# Reading a minibinder's interface with a four helix bundle protein

A glycine sits in a helix at this site on the target, a four helix bundle protein. Having no side chain, it leaves a dip in a surface of hydrophobic, polar and charged neighbours.

Target sequence: MTTINKFEKLEIWQEAQLLAKEIHLISKETELKTNFRFKEQIKSSSGSMMDNIAEGFETDGNIEFGQFLSIAKGSVGKCRSQIYRLYDYEYISEDKFVELKNKYENLSDRIIKNFIAYLNKKDFKGTNFQ

Starting minibinder, 91 residues: MSIKDRFLDFLRSRGYSPEAIAFFERAARHYVPRSLRKARRKKAAAGEPPLTPEERREAYNFGIAEAFLSALRYQRDRRSGAPHPEDFLDQ

In silico complex, binder last:
Amino acid sequence: MTTINKFEKLEIWQEAQLLAKEIHLISKETELKTNFRFKEQIKSSSGSMMDNIAEGFETDGNIEFGQFLSIAKGSVGKCRSQIYRLYDYEYISEDKFVELKNKYENLSDRIIKNFIAYLNKKDFKGTNFQ
Amino acid sequence: MSIKDRFLDFLRSRGYSPEAIAFFERAARHYVPRSLRKARRKKAAAGEPPLTPEERREAYNFGIAEAFLSALRYQRDRRSGAPHPEDFLDQ
Repeated sequence: MTTINKFEKLEIWQEAQLLAKEIHLISKETELKTNFRFKEQIKSSSGSMMDNIAEGFETDGNIEFGQFLSIAKGSVGKCRSQIYRLYDYEYISEDKFVELKNKYENLSDRIIKNFIAYLNKKDFKGTNFQ
Repeated sequence: MSIKDRFLDFLRSRGYSPEAIAFFERAARHYVPRSLRKARRKKAAAGEPPLTPEERREAYNFGIAEAFLSALRYQRDRRSGAPHPEDFLDQ
């Protein structure tokens, strides 16, 4: 059992980091590189999900952590919408589109699961998260 | 006390508006069935047996947690004036 004492060890942060890196590579290696407005938008969304997970982890309050995770989850959804635009603009292949879409959907689910696990540990021992 | 009741108590104790609390309850009515359907479809696609009681409880808790995070965002967005994507969950 690993004690998570650094946000870098959080699987949701690690997945967000990997996805942000994929967006960076797409922004350099595809026609997205010349679509400056869209490039800025998607890089901002992908960075925001990483940063909000990290900031939430560093915050000590249950409500504050939930609020940062809610912002991160919103950014994941925004990125998933933008993946459709990458595909529609033909900047990425269908295979890459399906891969990224599934990864963002999975990350959204894992944020929720991480929040439940956090509350079970912080709670409130012996109380009602059955 | 159920996870849902715990989240309701939390919202009330932190001064969330009656509108945000009502939103949480409506969101739970949307997200819990969605979570259960998703869990069942995943099992069926893998050729696995129906949900066990534990798996059903996990899917329920997942849906409730999703609704709760939506309610936290709902209150934040209302203070800023920006529309929240889940504003359209209500009938």

That glycine is the target's Gly66. The binder's third helix lies across it, while the first and second helices supply flanking contacts. Each variant is compared with the incumbent, the best design so far. All structures here are computed, and every verdict on binding is a prediction drawn from them, not a measurement.

## Arg6Asn

Q: What happens when Arg6, in the binder's first helix, becomes asparagine?

A: Arg6Asn is predicted to be harmless, but brings no gain and is not kept. Arginine rests against the target's Phe124 and hydrogen bonds to Thr127, whereas asparagine only grazes Thr127. The binder's Phe68 also picks up the target's Ile63. The arginine's contacts appear dispensable.

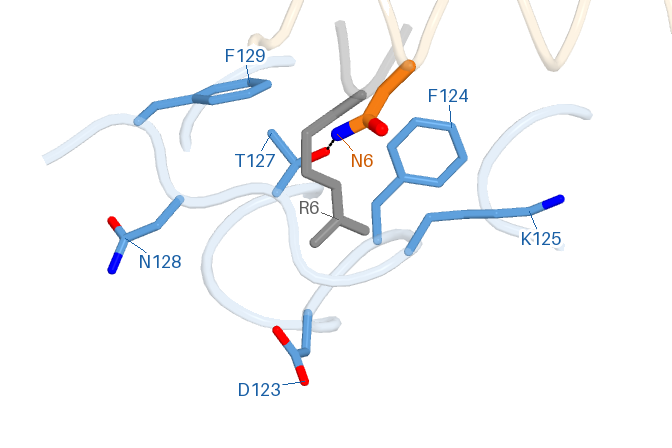
Arg6Asn, with the old side chain gray, the new one orange and target residues, including Phe124 and Thr127, blue. Each close-up shows one of several predicted models, with close polar atoms joined by dashes; the text counts only contacts that most of the models share.

## Leu72Ser

Q: How does serine compare with Leu72 in the binder's third helix?

A: Predicted affinity decreases with Leu72Ser. Leucine covers the target's Gly66 and Gln67, and the variant cannot be placed reliably. Small, polar serine probably leaves the dip over the glycine unfilled.

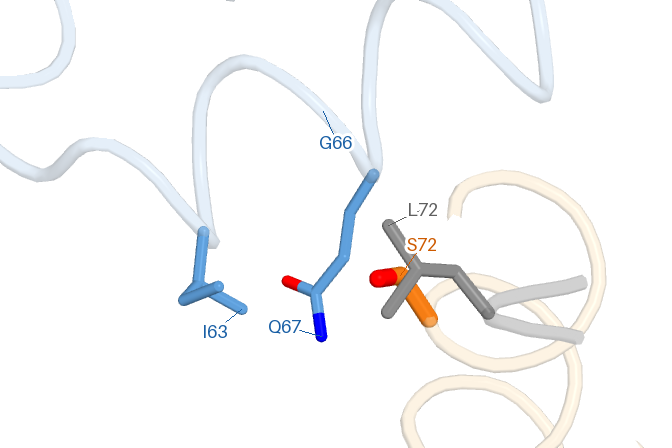
Leu72Ser beside the target's Ile63, Gly66 and Gln67.

## Phe62Asn

Q: What about asparagine for Phe62, on the same binder helix?

A: Phe62Asn is predicted to be harmful. The ring lies against the target's Asp109, Ile112 and Lys113, and without it no dependable arrangement emerges. A short amide is likely a poor match for the isoleucine and the lysine's hydrocarbon stem.

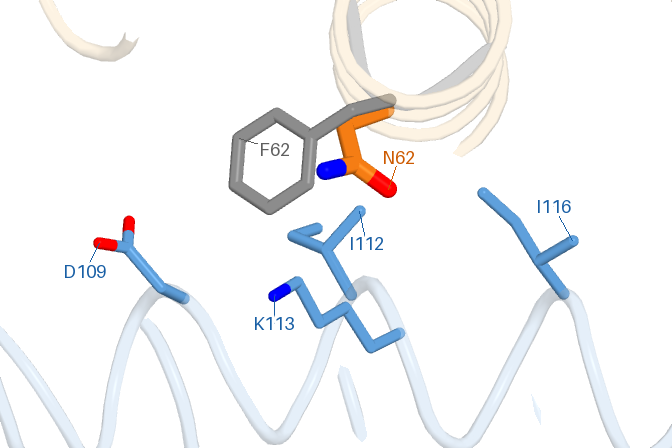
Phe62Asn with the target's Asp109, Ile112, Lys113 and Ile116.

## Ala65Trp

Q: Suppose the binder's Ala65, a turn further along, grows into tryptophan?

A: Ala65Trp decreases predicted affinity. Alanine's methyl group meets the target's Ile116, while the variant's position on the target is uncertain. The helices may approach too closely here to admit an indole ring.

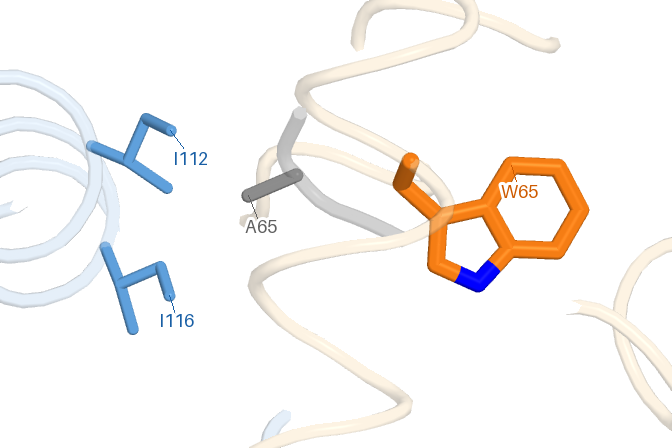
Ala65Trp laid onto the earlier design's pose, near the target's Ile112 and Ile116.

## Arg73Ala

Q: What follows from trimming Arg73, in the binder's third helix, to alanine?

A: Predicted affinity holds about level, so the starting design remains the incumbent. Arginine only brushes the target's Ser70 and Gly74, and alanine still brushes Ser70, suggesting there is little to lose. The binder's Phe68 again gains contact with the target's Ile63.

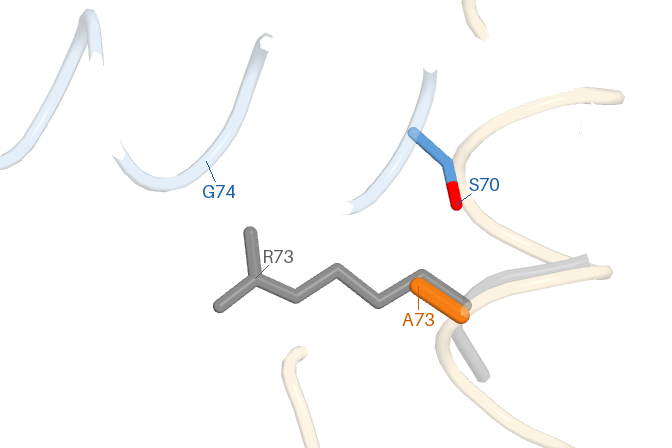
Arg73Ala near the target's Ser70 and Gly74.

## Phe10Glu

Q: How does the binder fare with glutamate replacing Phe10 in its first helix?

A: Phe10Glu is predicted to be helpful and joins the incumbent. Both side chains touch the target's Ile63. The binder's Phe68 now does too, but it also does so in the neutral variants, so the contacts do not explain the gain. Perhaps a polar group suits this position better than a ring.

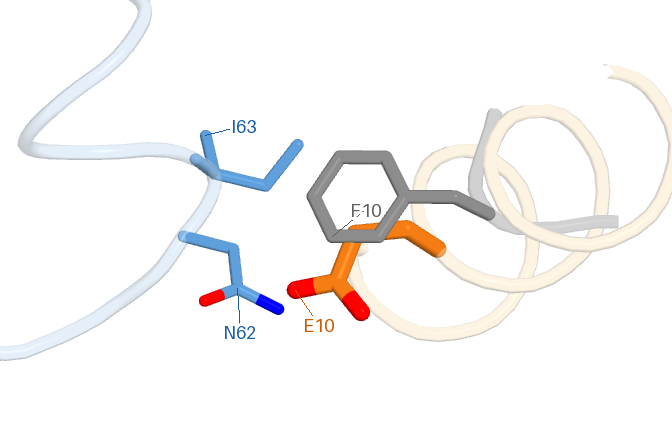
Phe10Glu beside the target's Asn62 and Ile63.

## Lys38Tyr

Q: And tyrosine for Lys38, in the binder's second helix?

A: Here predicted affinity decreases. Lysine forms a salt bridge with the target's Asp109, while tyrosine finds no lasting partner. Losing the charge pair is the likely cost.

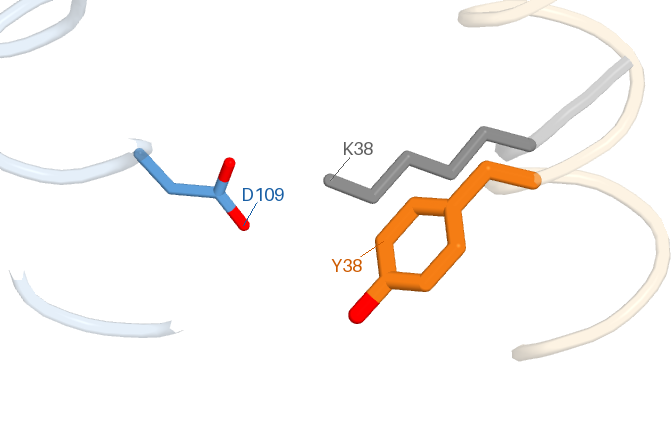
Lys38Tyr and the target's Asp109.

## Phe62Tyr

Q: What does adding a hydroxyl to the binder's Phe62 do?

A: Phe62Tyr is predicted to be harmful. Tyrosine keeps the ring's contacts with the target's Asp109, Ile112 and Lys113 and adds a hydrogen bond to Asp109. Elsewhere, the binder's Phe7 loses the target's Phe115. The new bond may not repay the cost of stripping water from its partners.

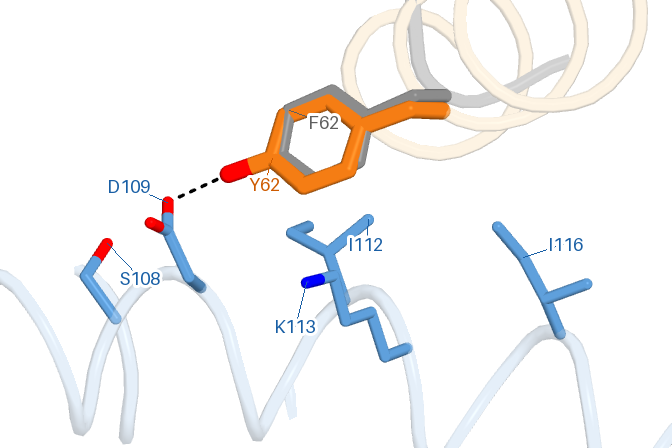
Phe62Tyr among the target's Asp109, Ile112 and Lys113.

## Leu69Ser

Q: What if Leu69, in the binder's third helix, becomes serine?

A: The edit decreases predicted affinity. Leucine spans the target's Gly66 and Phe115, but serine reaches only Phe115. The binder's Arg6 and Leu72 gain contacts, yet its Tyr16 loses the target's Ile63, its Phe62 loses Lys113, and its Glu66 loses a salt bridge to Lys73. This leucine seems to help seat the wider interface.

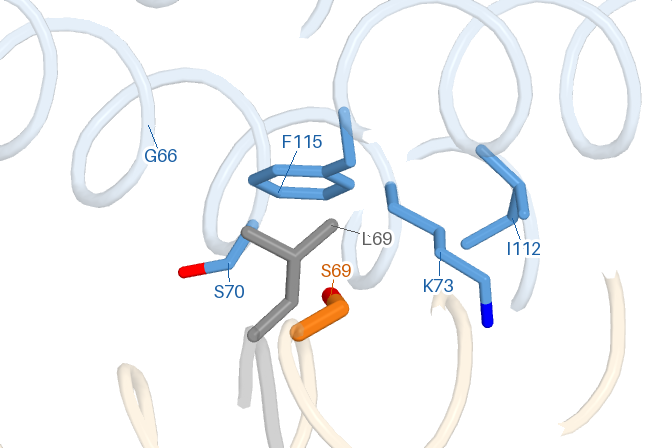
Leu69Ser with the target's Gly66, Lys73 and Phe115.

## Tyr16Val

Q: How does valine do in place of Tyr16, in a binder loop?

A: Tyr16Val is predicted to be harmful. Tyrosine leans on the target's Ile63 and hydrogen bonds to Gln67. Valine holds no consistent contact, presumably because it lacks both the reach and the hydroxyl.

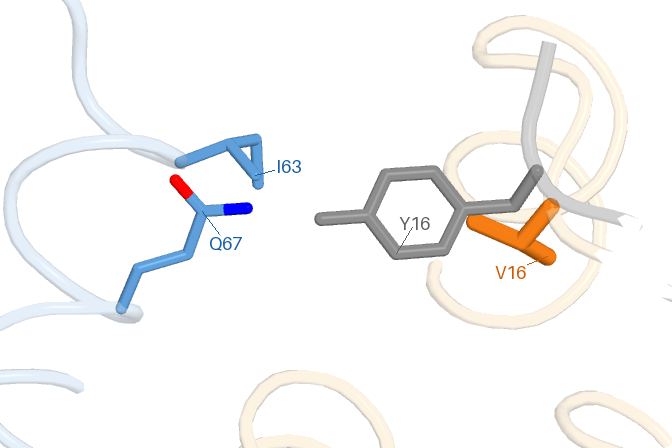
Tyr16Val near the target's Ile63 and Gln67.

## Arg76Met

Q: What comes of exchanging Arg76, late in the binder's third helix, for methionine?

A: Predicted affinity increases, and the incumbent becomes Phe10Glu+Arg76Met. Arginine touches the target's Ile71, while methionine settles against both Ile71 and Gln67. A flexible, uncharged chain plausibly fits here without bringing a charge beside the isoleucine.

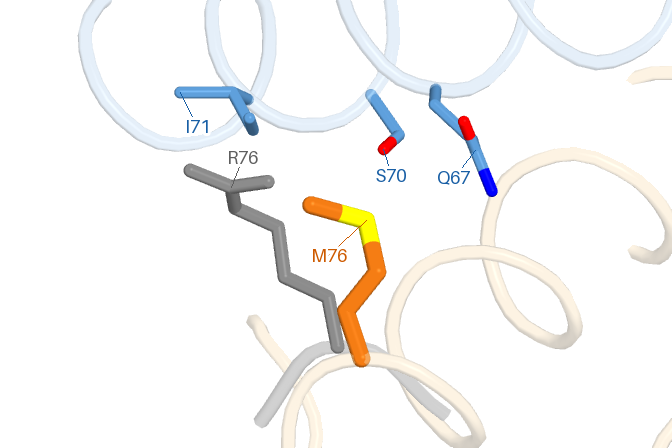
Arg76Met beside the target's Gln67, Ser70 and Ile71.

## Phe7Trp

Q: What happens when Phe7, in the binder's first helix, is enlarged to tryptophan?

A: Predicted affinity decreases sharply. In the incumbent, phenylalanine nestles among the target's Phe115, Leu119 and Phe124. Tryptophan trades Phe124 for Phe129, and the binder's Leu69 gains the target's Ile112. These contacts hardly account for so large a loss, though the extra bulk may strain the fit.

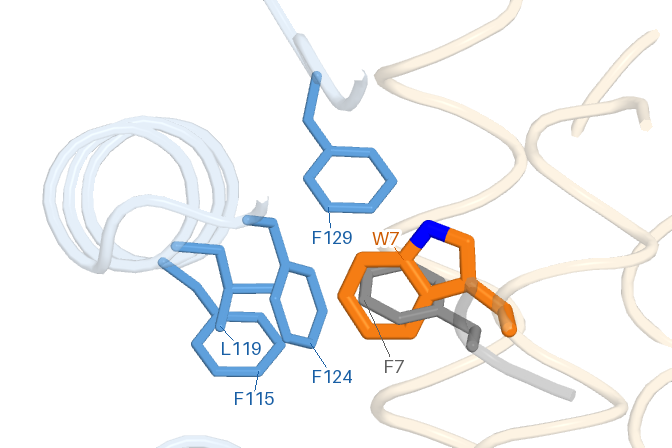
Phe7Trp with the target's Phe115, Leu119, Phe124 and Phe129.

## Phe62Tyr with Met76 present

Q: How does the binder's Phe62Tyr fare now that the incumbent carries Arg76Met?

A: It is again predicted to be harmful. Tyrosine retains the target's Asp109, Ile112 and Lys113 and hydrogen bonds to Asp109, but the binder shifts on the target. Together with Phe62Asn, this suggests a preference for a wholly nonpolar ring.

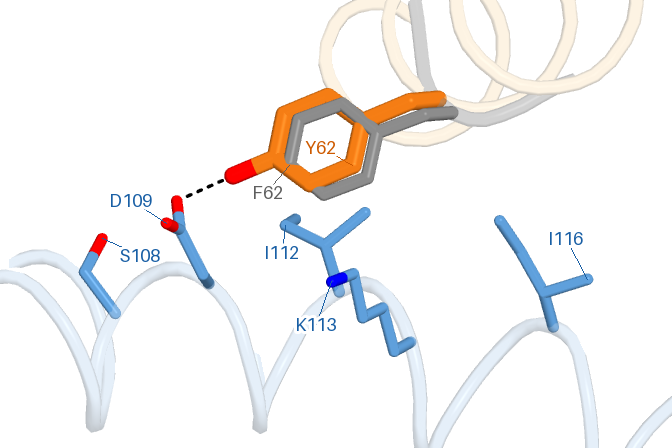
Phe62Tyr near the target's Ser108, Asp109, Ile112 and Lys113.

## Phe7Leu

Q: And if the binder's Phe7 becomes leucine?

A: Phe7Leu is predicted to be very helpful and is carried forward. Of the ring's target partners, Phe115, Leu119 and Phe124, leucine keeps only Leu119, so added contact cannot be the explanation. Given the tryptophan result, a smaller hydrophobic side chain may let the first helix sit more comfortably.

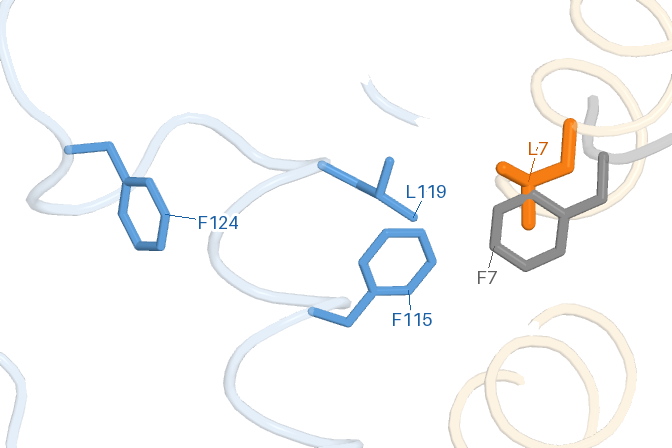
Phe7Leu with the target's Phe115, Leu119 and Phe124.

## Lys38Arg

Q: How does arginine compare with the binder's Lys38?

A: Lys38Arg is predicted to be neutral, and the incumbent keeps lysine. Either residue forms the salt bridge to the target's Asp109. Set beside Lys38Tyr, this suggests that positive charge matters more than exact shape.

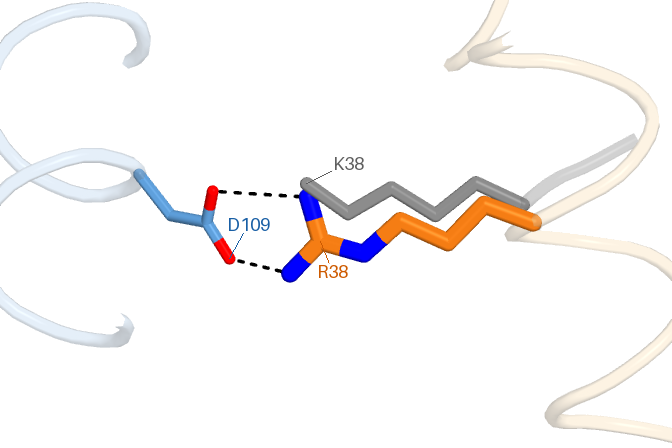
Lys38Arg and the target's Asp109.

## Leu69Gln

Q: What does glutamine do in place of the binder's Leu69?

A: Leu69Gln brings a large decrease in predicted affinity. Glutamine meets the target's Ser70 and Ile112 instead of Gly66 and Phe115, and the binder's Met76 loses the target's Gln67. As with serine, a polar side chain seems ill suited to covering the glycine and the nearby ring.

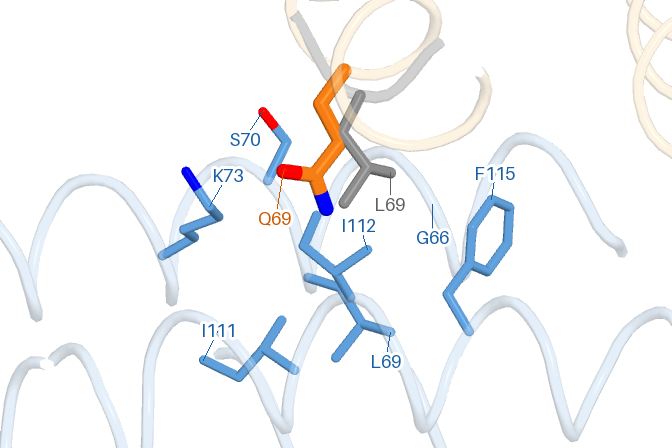
Leu69Gln among the target's Gly66, Ser70, Ile112 and Phe115.

## Phe7Leu+Phe10Glu+Arg76Met

The best design overall carries Phe7Leu+Phe10Glu+Arg76Met. Its predicted binding is far better than that of the start, and its interface is modelled with confidence.

Final sequence: MSIKDRLLDELRSRGYSPEAIAFFERAARHYVPRSLRKARRKKAAAGEPPLTPEERREAYNFGIAEAFLSALRYQMDRRSGAPHPEDFLDQ

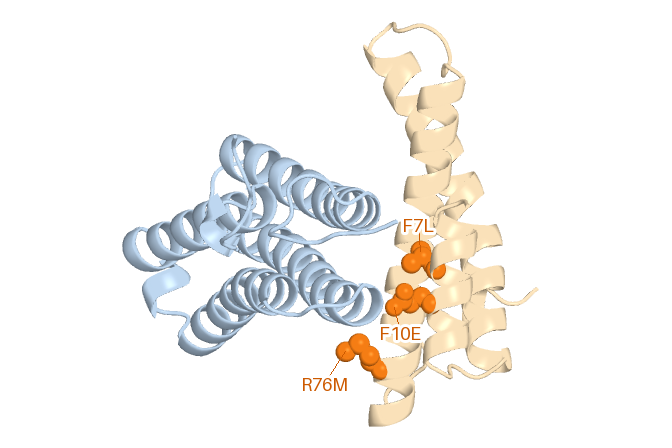
The whole final complex, with the target pale blue, the binder pale orange and the side chains that differ from the start as orange spheres.

What does this target want from a binder? The predictions favor a nonpolar face on the binder's third helix: Leu69 and Leu72 over the target's Gly66, Phe62 against Ile112 and Lys113, a small Ala65 facing Ile116, and Met76 along Gln67 and Ile71. On the first helix, they favor a modestly sized Leu7 against the target's Leu119.

Around that face, they favor a positive charge at binder position 38 for the target's Asp109, and the reach of the binder's Tyr16 toward Ile63. They also prefer glutamate to phenylalanine at binder position 10, where it hydrogen bonds to the target's Asn62 in the final model. They argue against polar replacements at binder positions 62, 69 and 72, tryptophan at 7 or 65, a short side chain at 16, and giving up the charge at 38.